Researcher: How does a nanobody grip a surface made largely of loops, where oily side chains lie among charges and exposed backbone? The target is spore-associated protein A from an unclassified Nonomuraea.

Target sequence: MSAKTIVAAYLLVAGTLATAAPAQAATETPQSVCGSGFRVVKDGVRTIKDRQGVELGKVFLLYNRRTGYNCVVTFRTLFDTGHAKTRMSATLTVQTTTPPLTSSKTTSGVYSRHTKPVKLFARGLCVKYSGTIQSVTPAWAGKGGRDKWGNCGR

Starting nanobody: QVQLVESGGGLVQAGGSLRLSCAASGFTVSDHNMAWYRQAPGKEREWVAAIFNNGDITRYADSVKGRFTISRDNAKNTVYLQMNSLKPEDTAVYYCNVPELLKNSPGRHYWGQGTQVTVSA

A model of the two together, with the target as the first chain:
Amino acid sequence: MSAKTIVAAYLLVAGTLATAAPAQAATETPQSVCGSGFRVVKDGVRTIKDRQGVELGKVFLLYNRRTGYNCVVTFRTLFDTGHAKTRMSATLTVQTTTPPLTSSKTTSGVYSRHTKPVKLFARGLCVKYSGTIQSVTPAWAGKGGRDKWGNCGR
Amino acid sequence: QVQLVESGGGLVQAGGSLRLSCAASGFTVSDHNMAWYRQAPGKEREWVAAIFNNGDITRYADSVKGRFTISRDNAKNTVYLQMNSLKPEDTAVYYCNVPELLKNSPGRHYWGQGTQVTVSA
Repeated sequence: MSAKTIVAAYLLVAGTLATAAPAQAATETPQSVCGSGFRVVKDGVRTIKDRQGVELGKVFLLYNRRTGYNCVVTFRTLFDTGHAKTRMSATLTVQTTTPPLTSSKTTSGVYSRHTKPVKLFARGLCVKYSGTIQSVTPAWAGKGGRDKWGNCGR
Repeated sequence: QVQLVESGGGLVQAGGSLRLSCAASGFTVSDHNMAWYRQAPGKEREWVAAIFNNGDITRYADSVKGRFTISRDNAKNTVYLQMNSLKPEDTAVYYCNVPELLKNSPGRHYWGQGTQVTVSA
């Protein structure tokens, strides 16, 4: 049996075994976490960077036109989906018409992929939003969001 | 149209070395953050190394620091993982990864098919 025949069979087997796609292509989205009817709004995506300018993730602002609710969720984008559970947060602040003239809600926890959603009623009201992520290595926190009122006319 | 193809895996004895390659098409590797992940049997996929688009900053999981090096070759549109001083616990399928780059799309990652690395005692 020539060495060429053995080499050809080896190469075919190696090539065919490498074609399996990983099952993780169907991942959660900000829309699926916030729920039915929510869509990402104009100026509703901000990058969360650490002190070196490295992206740790993104914070998303969504709106449901039927219910009048905004939703904020923070997603990790790059590093680790399995072992690096670190503190992450999402904050939504709504400009209200009654004292104290703002309403704010924060969720915080230790997550690998994304926070729980934060929801507040905000039809016709201006909002701010932010998120934080503690980095895996080095363990630096990053913050992103919009610290100016926006999305005021829905 | 984004495609990532890993290669260079194989069987190696403990203490040995392997170099993994991730050939990319449909985007330019130097414009994106790129990463290697691995998944051992019965375990969740874990991050191994990353190379960043802002000045070639690199980062490593604690379990591989000093042994693994991530790099890229822009002319070949390819990302590498040089693995030295391999241990049996490095046995896994290794995946190349790029996060989705659309500004307003919700986060998802593109993955290659993976390449098997087996480190014998």

Modeller: It has to cover the oily groups while giving buried polar atoms a partner. All structures and outcomes here are computed, and none is measured. Numbering runs sequentially along each chain, with no antibody scheme. Initially, the binder's framework meets target Phe79 and His83, its CDR2 loop covers target Val54 and Leu78, and its CDR3 loop reaches target Pro30 and Thr77.

Researcher: The first trial is N33Y/G107S/H109Y, in CDR1 and CDR3. What happens?

Modeller: The predicted effect is negative. Binder His109 starts with a hydrogen bond to the backbone of target Thr77, while the other two positions only graze the surface. The variant has no reliable placement, so contacts cannot explain the loss.

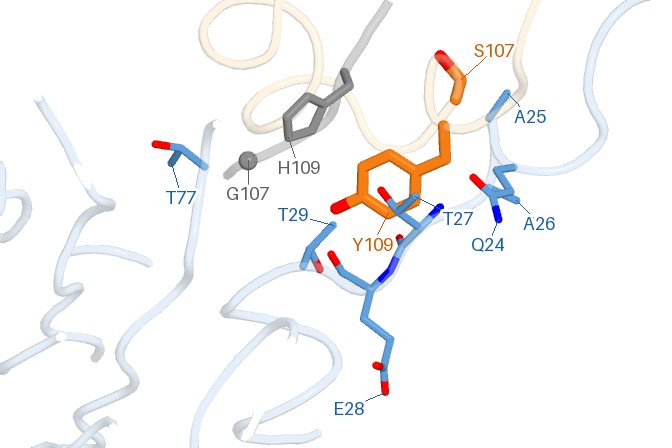
H109Y and G107S are overlaid on the earlier pose near target Ala26, Thr27 and Thr77, with old side chains gray, new ones orange and target residues blue. The close-ups each come from a single predicted structure, whose polar contacts are dashed; the discussion ignores those that don't recur across predictions.

Researcher: What about N54Q/I57G, in CDR2?

Modeller: This pair has a negative predicted effect. Binder Asn54 bonds to the backbone of target Gly53, and binder Ile57 rests against target Val54. The variant's position is uncertain, but a longer amide may overshoot, and glycine offers no side chain for packing.

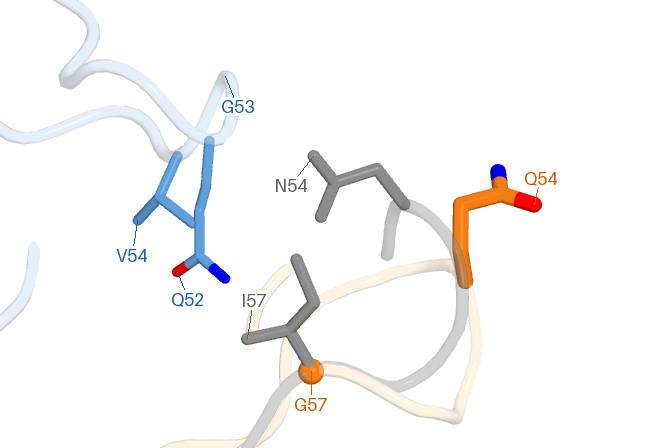
N54Q and I57G are overlaid on the earlier pose beside target Gln52, Gly53 and Val54.

Researcher: And G55R/R59K, in the same loop?

Modeller: The predicted effect is positive, making this the running best. Binder Lys59 keeps arginine's salt bridge to target Asp50, hydrogen bond to Gln52 and contact with Val54, while trading Pro138 for Trp140. Binder Arg55 finds no lasting partner. As the nanobody shifts, its Ile57 gains target Gln52, and its Pro106 exchanges target Thr29 for Phe60. Neither replacement can be credited alone.

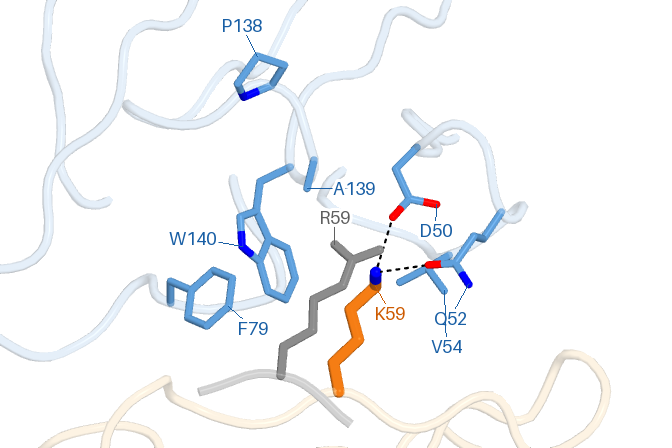
R59K is shown with target Asp50, Gln52, Val54 and Trp140.

Researcher: How does N104Q/H109F fare in CDR3?

Modeller: Its predicted effect is strongly negative. In the running best, binder Asn104 lies against target Phe60, and binder His109 now hydrogen-bonds to target Asp80. Phenylalanine's ring cannot make that bond, which may matter, although the variant cannot be placed with confidence.

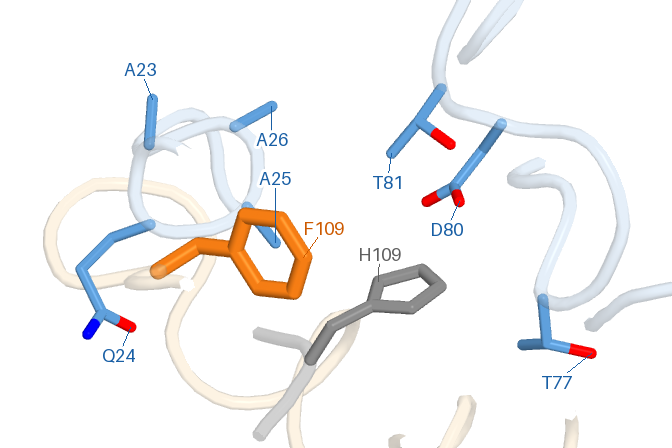
H109F is overlaid on the earlier pose near target Thr77, Asp80 and Thr81.

Researcher: What does G107N/H109P do?

Modeller: The prediction is for a large negative effect. Binder Gly107 skims target Ala26 and Asp80, leaving perhaps little room for asparagine. Proline gives up histidine's bond to Asp80 and restricts the backbone. Both are inferences, since no dependable arrangement emerges.

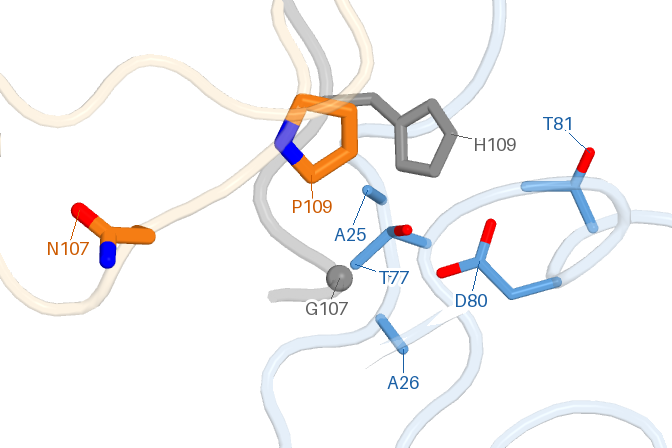
H109P and G107N are overlaid on the earlier pose near target Ala26, Thr77 and Asp80.

Researcher: Suppose N33Y/G107S/H109Y goes onto the current running best?

Modeller: Here too the predicted effect is negative. Binder Asn33 only brushes target Glu55, Gly107 contributes little, and His109 holds target Asp80. With the variant's placement unresolved, we learn only that the altered CDR2 does not rescue this combination.

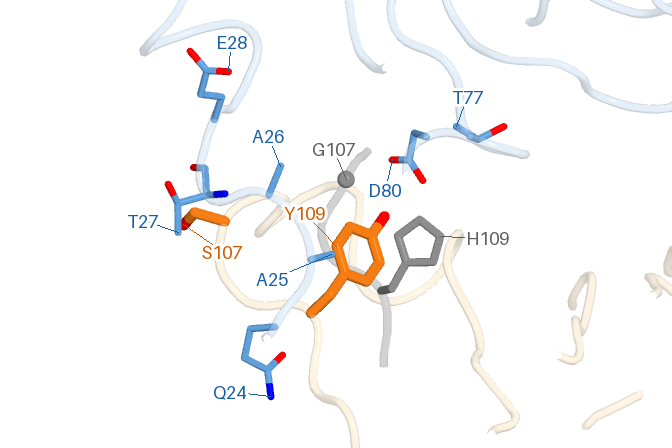
H109Y and G107S are overlaid on the earlier pose beside target Ala26, Thr77 and Asp80.

Researcher: What follows from K59S/P106R/H109S?

Modeller: A strongly negative predicted effect, with no trustworthy pose. Serine cannot reproduce binder Lys59's salt bridge to target Asp50, and may be too short to replace His109. Binder Pro106 nestles against target Pro30, Phe60 and Phe75, a nonpolar patch that probably suits its ring better than a long, charged arginine.

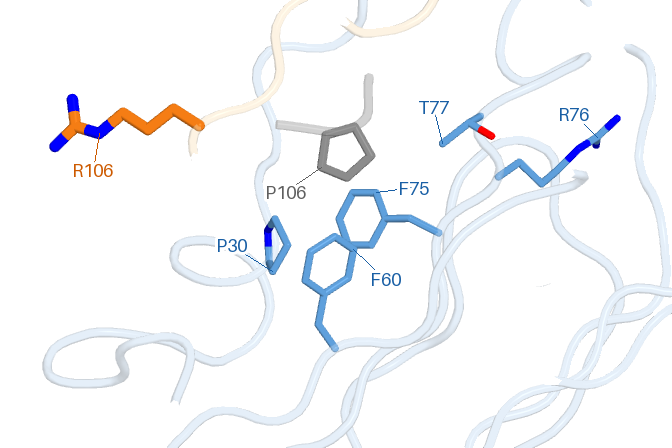
P106R is overlaid on the earlier pose among target Pro30, Phe60 and Phe75.

Researcher: How about A50S/P99S/G107D?

Modeller: These have a large negative predicted effect. Binder Ala50, Pro99 and Gly107 make only glancing contact, with target Leu78, Thr77, and Ala26 and Asp80, respectively. The new arrangement is uncertain, but the serines add polarity beside methyl groups, and aspartate may be repelled by target Asp80.

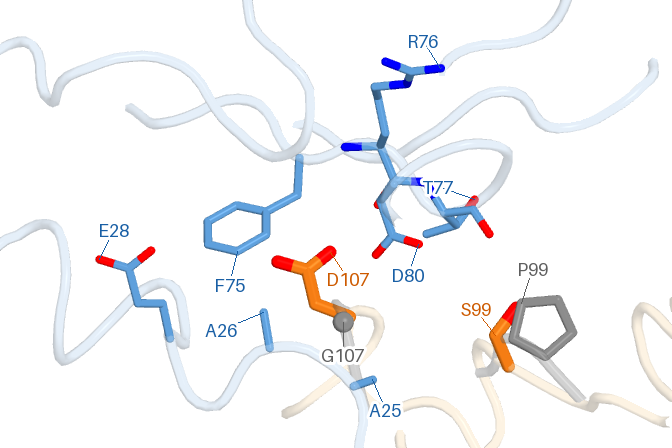
G107D and P99S are overlaid on the earlier pose near target Ala26, Thr77 and Asp80.

Researcher: And A50E/P106S?

Modeller: The effect is predicted to be negative, with no clear placement. Glutamate may bury a charge beside target Leu78, while serine offers less nonpolar surface than binder Pro106 to target Pro30, Phe60 and Phe75.

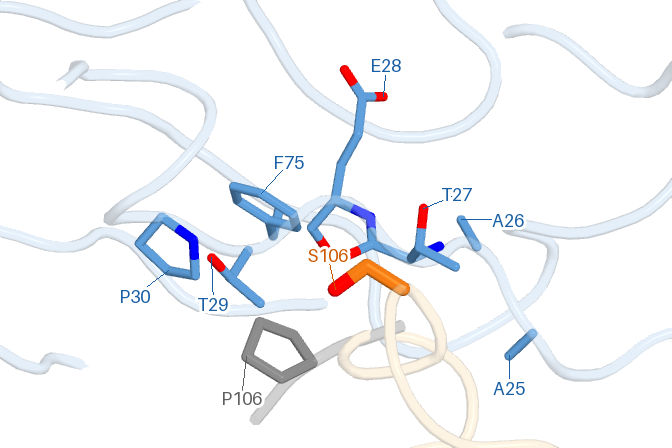
P106S is overlaid on the earlier pose near target Thr29, Pro30 and Phe75.

Researcher: What comes of N33I/P99V/H109Y?

Modeller: The predicted effect is positive, and this becomes the running best. Binder Val99 presses against target Thr77, which proline only grazed. Binder Tyr109 gives up histidine's bond to target Asp80, but bonds to the backbones of Ala25 and Thr77 and lies against Thr77 and Phe79. Binder Ile33 makes only light contact.

The nanobody shifts, so its Glu100 loses a salt bridge to target Lys58 but escapes the like charge of Glu55, and its Leu102 bonds to Lys58 through the backbone. Tyr109 also appears in two unfavorable trials, so its company seems to matter.

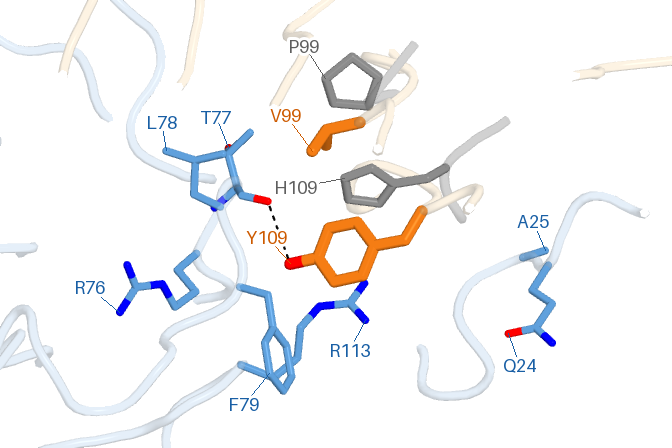
H109Y and P99V are shown with target Ala25, Thr77, Leu78 and Phe79.

Researcher: Where does R55Q/V99S/G107E lead?

Modeller: To a strongly negative predicted effect. Binder Arg55 now bonds to the backbone of target Gln52, which glutamine might not reach. Serine lacks the methyl groups that binder Val99 sets against target Thr77, and glutamate adds bulk and charge near target Ala26. Without a credible pose, these remain possibilities.

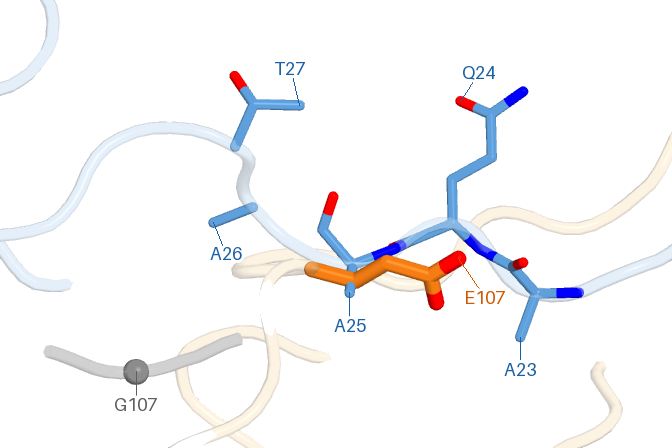
G107E is overlaid on the earlier pose near target Ala25, Ala26 and Thr27.

Researcher: What about V99P/L102I?

Modeller: The predicted effect is negative and large. The nanobody sits differently, with its Pro99 only skimming target Thr77 and Leu78, and its Ile102 losing leucine's backbone bond to target Lys58. Proline and the branching next to isoleucine's backbone both restrict conformation, so either could reshape CDR3.

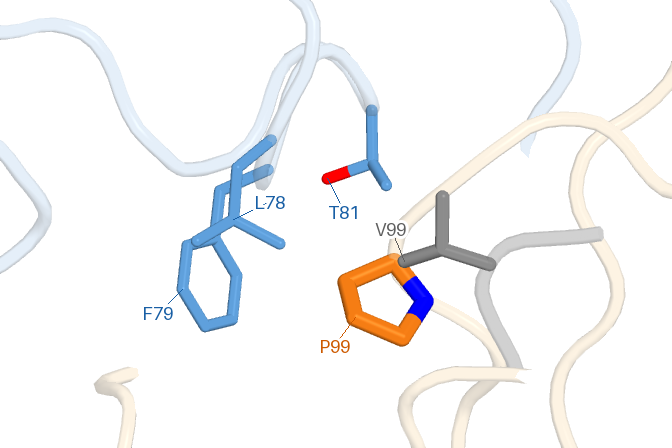
V99P is shown near target Leu78, Phe79 and Thr81, with the old binder overlaid on the new pose.

Researcher: How does K59R/Y109P/Y110F compare?

Modeller: It comes out negative in the prediction. Binder Pro109 loses tyrosine's contacts with target Ala25, Thr77 and Phe79, plausibly because it lacks both the aromatic ring and a backbone NH. Binder Phe110 loses target Ala23 and Gln24, and Arg59 meets target Thr97 instead of Trp140. In the shifted pose, CDR2 also lets go of target Gly53 and the packing against Gln52.

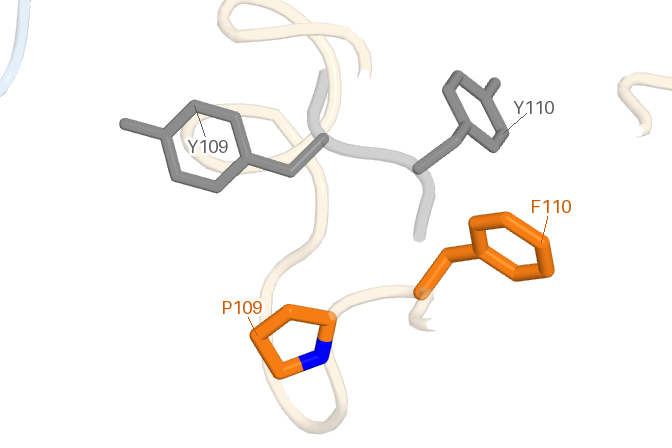
Y109P and Y110F are shown with the old binder overlaid on the new pose and no target residue close enough to draw.

Researcher: And I33Y/G107S/Y110F?

Modeller: The predicted effect is strongly positive, giving a new running best. Where isoleucine only brushed the surface, binder Tyr33 lies against target Val54, Glu55 and Thr77 and bonds to Glu55's backbone. Binder Ser107 adds hydrogen bonds to target Arg113 and Thr77's backbone. Both side chains offer a hydroxyl to a partly polar surface. Binder Phe110 retains only a faint touch on target Gln24, while the shifted pose brings binder Tyr109 onto target Leu78.

Tyr33, Ser107 and Tyr109 are the same trio that fared poorly earlier. They now have Val99 and Phe110 alongside, which suggests that their value depends on how CDR3 sits.

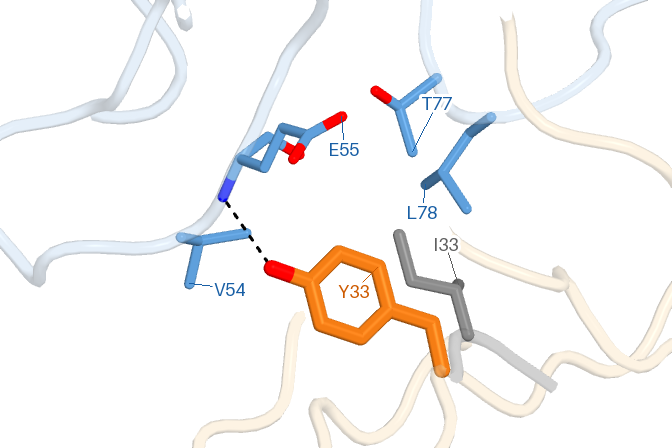
I33Y is shown with target Val54, Glu55, Thr77 and Leu78.

Researcher: What happens with Y33F/F52R/S107I?

Modeller: A large negative effect is predicted, and the placement becomes unreliable. The binder loses the hydroxyls of Tyr33 and Ser107, and exchanges Phe52's ring for a charge beside oily target Val54 and Leu78. Any of these could contribute.

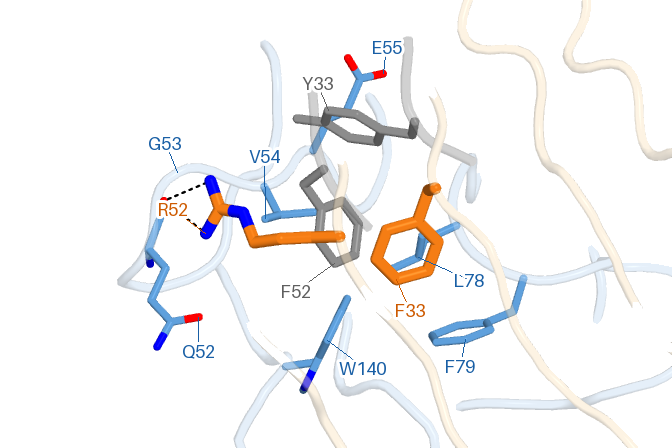
F52R and Y33F are shown with target Val54, Glu55 and Leu78.

Researcher: How about L101F/S107G/Y109Q?

Modeller: The predicted effect is sharply negative. Binder Phe101 gains packing against target Glu55, Thr77 and Leu78, but binder Tyr33 loses Val54 and Glu55, perhaps displaced by the new ring. Binder Gly107 loses serine's hydrogen bonds. Binder Gln109 bonds to the backbones of target Thr77 and Asp80, yet lacks tyrosine's broad contact with Thr77, Leu78, Phe79 and Arg113.

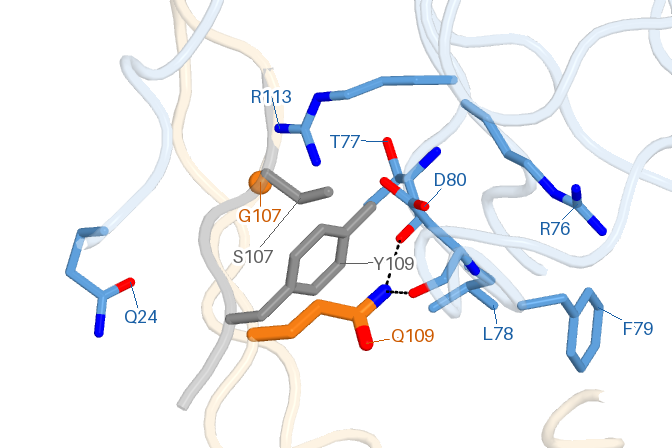
Y109Q and S107G are shown with target Thr77, Phe79, Asp80 and Arg113.

Researcher: And L101E/S105E/S107K?

Modeller: For these the predicted effect is strongly negative. Binder Lys107 keeps a bond to target Thr77's backbone and gains a salt bridge to Asp80, but loses Arg113. Neither glutamate finds a stable partner, whereas binder Leu101 and Ser105 at least grazed the target. The nanobody shifts, and its Tyr33 loses target Val54 and Glu55. The new salt bridge apparently cannot compensate.

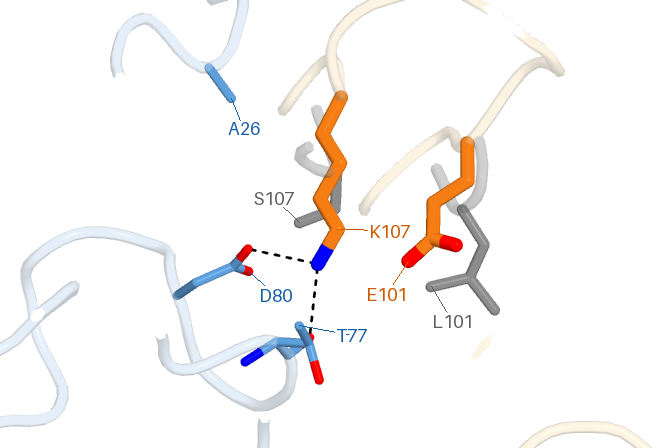
S107K and L101E are shown near target Ala26, Thr77 and Asp80, with the old binder overlaid on the new pose.

Researcher: Which design is best overall?

Modeller: The one reached through I33Y/G107S/Y110F. It carries N33Y/G55R/R59K/P99V/G107S/H109Y/Y110F relative to the start, is predicted to be far better, and has a confidently modelled interface.

Final nanobody: QVQLVESGGGLVQAGGSLRLSCAASGFTVSDHYMAWYRQAPGKEREWVAAIFNNRDITKYADSVKGRFTISRDNAKNTVYLQMNSLKPEDTAVYYCNVVELLKNSPSRYFWGQGTQVTVSA

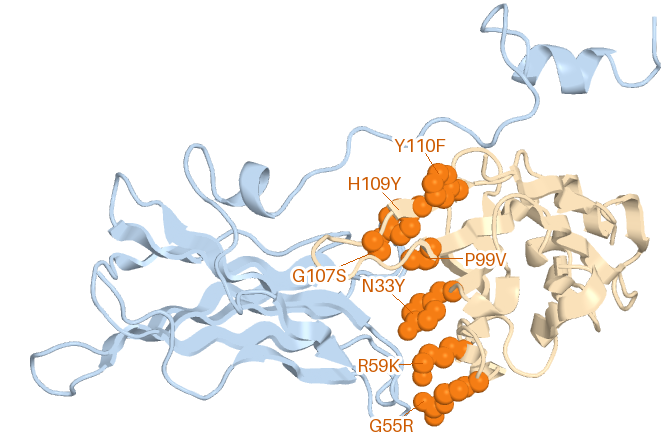
The whole final complex shows the target in pale blue, the binder in pale orange and side chains that differ from the start as orange spheres.

Researcher: So what does this target want from a binder?

Modeller: The predictions favor surrounding target Thr77, Leu78 and Phe79 with side chains that combine packing and hydrogen bonding. On the binder, that means tyrosines at 33 and 109, a small hydroxyl-bearing serine at 107 and a compact, nonpolar valine at 99, with framework Tyr37 and Trp111 against target Phe79.

Around that center, they favor nonpolar binder Phe52 and Ile57 over target Val54, binder Pro106 against target Pro30, Phe60 and Phe75, and binder Lys59 reaching target Asp50 and Trp140. They disfavor proline at binder position 109, bulky or charged residues at 107, serine at 99, and new charges beside oily patches. Because every trial combines replacements, these preferences are inferences that hold best as a set.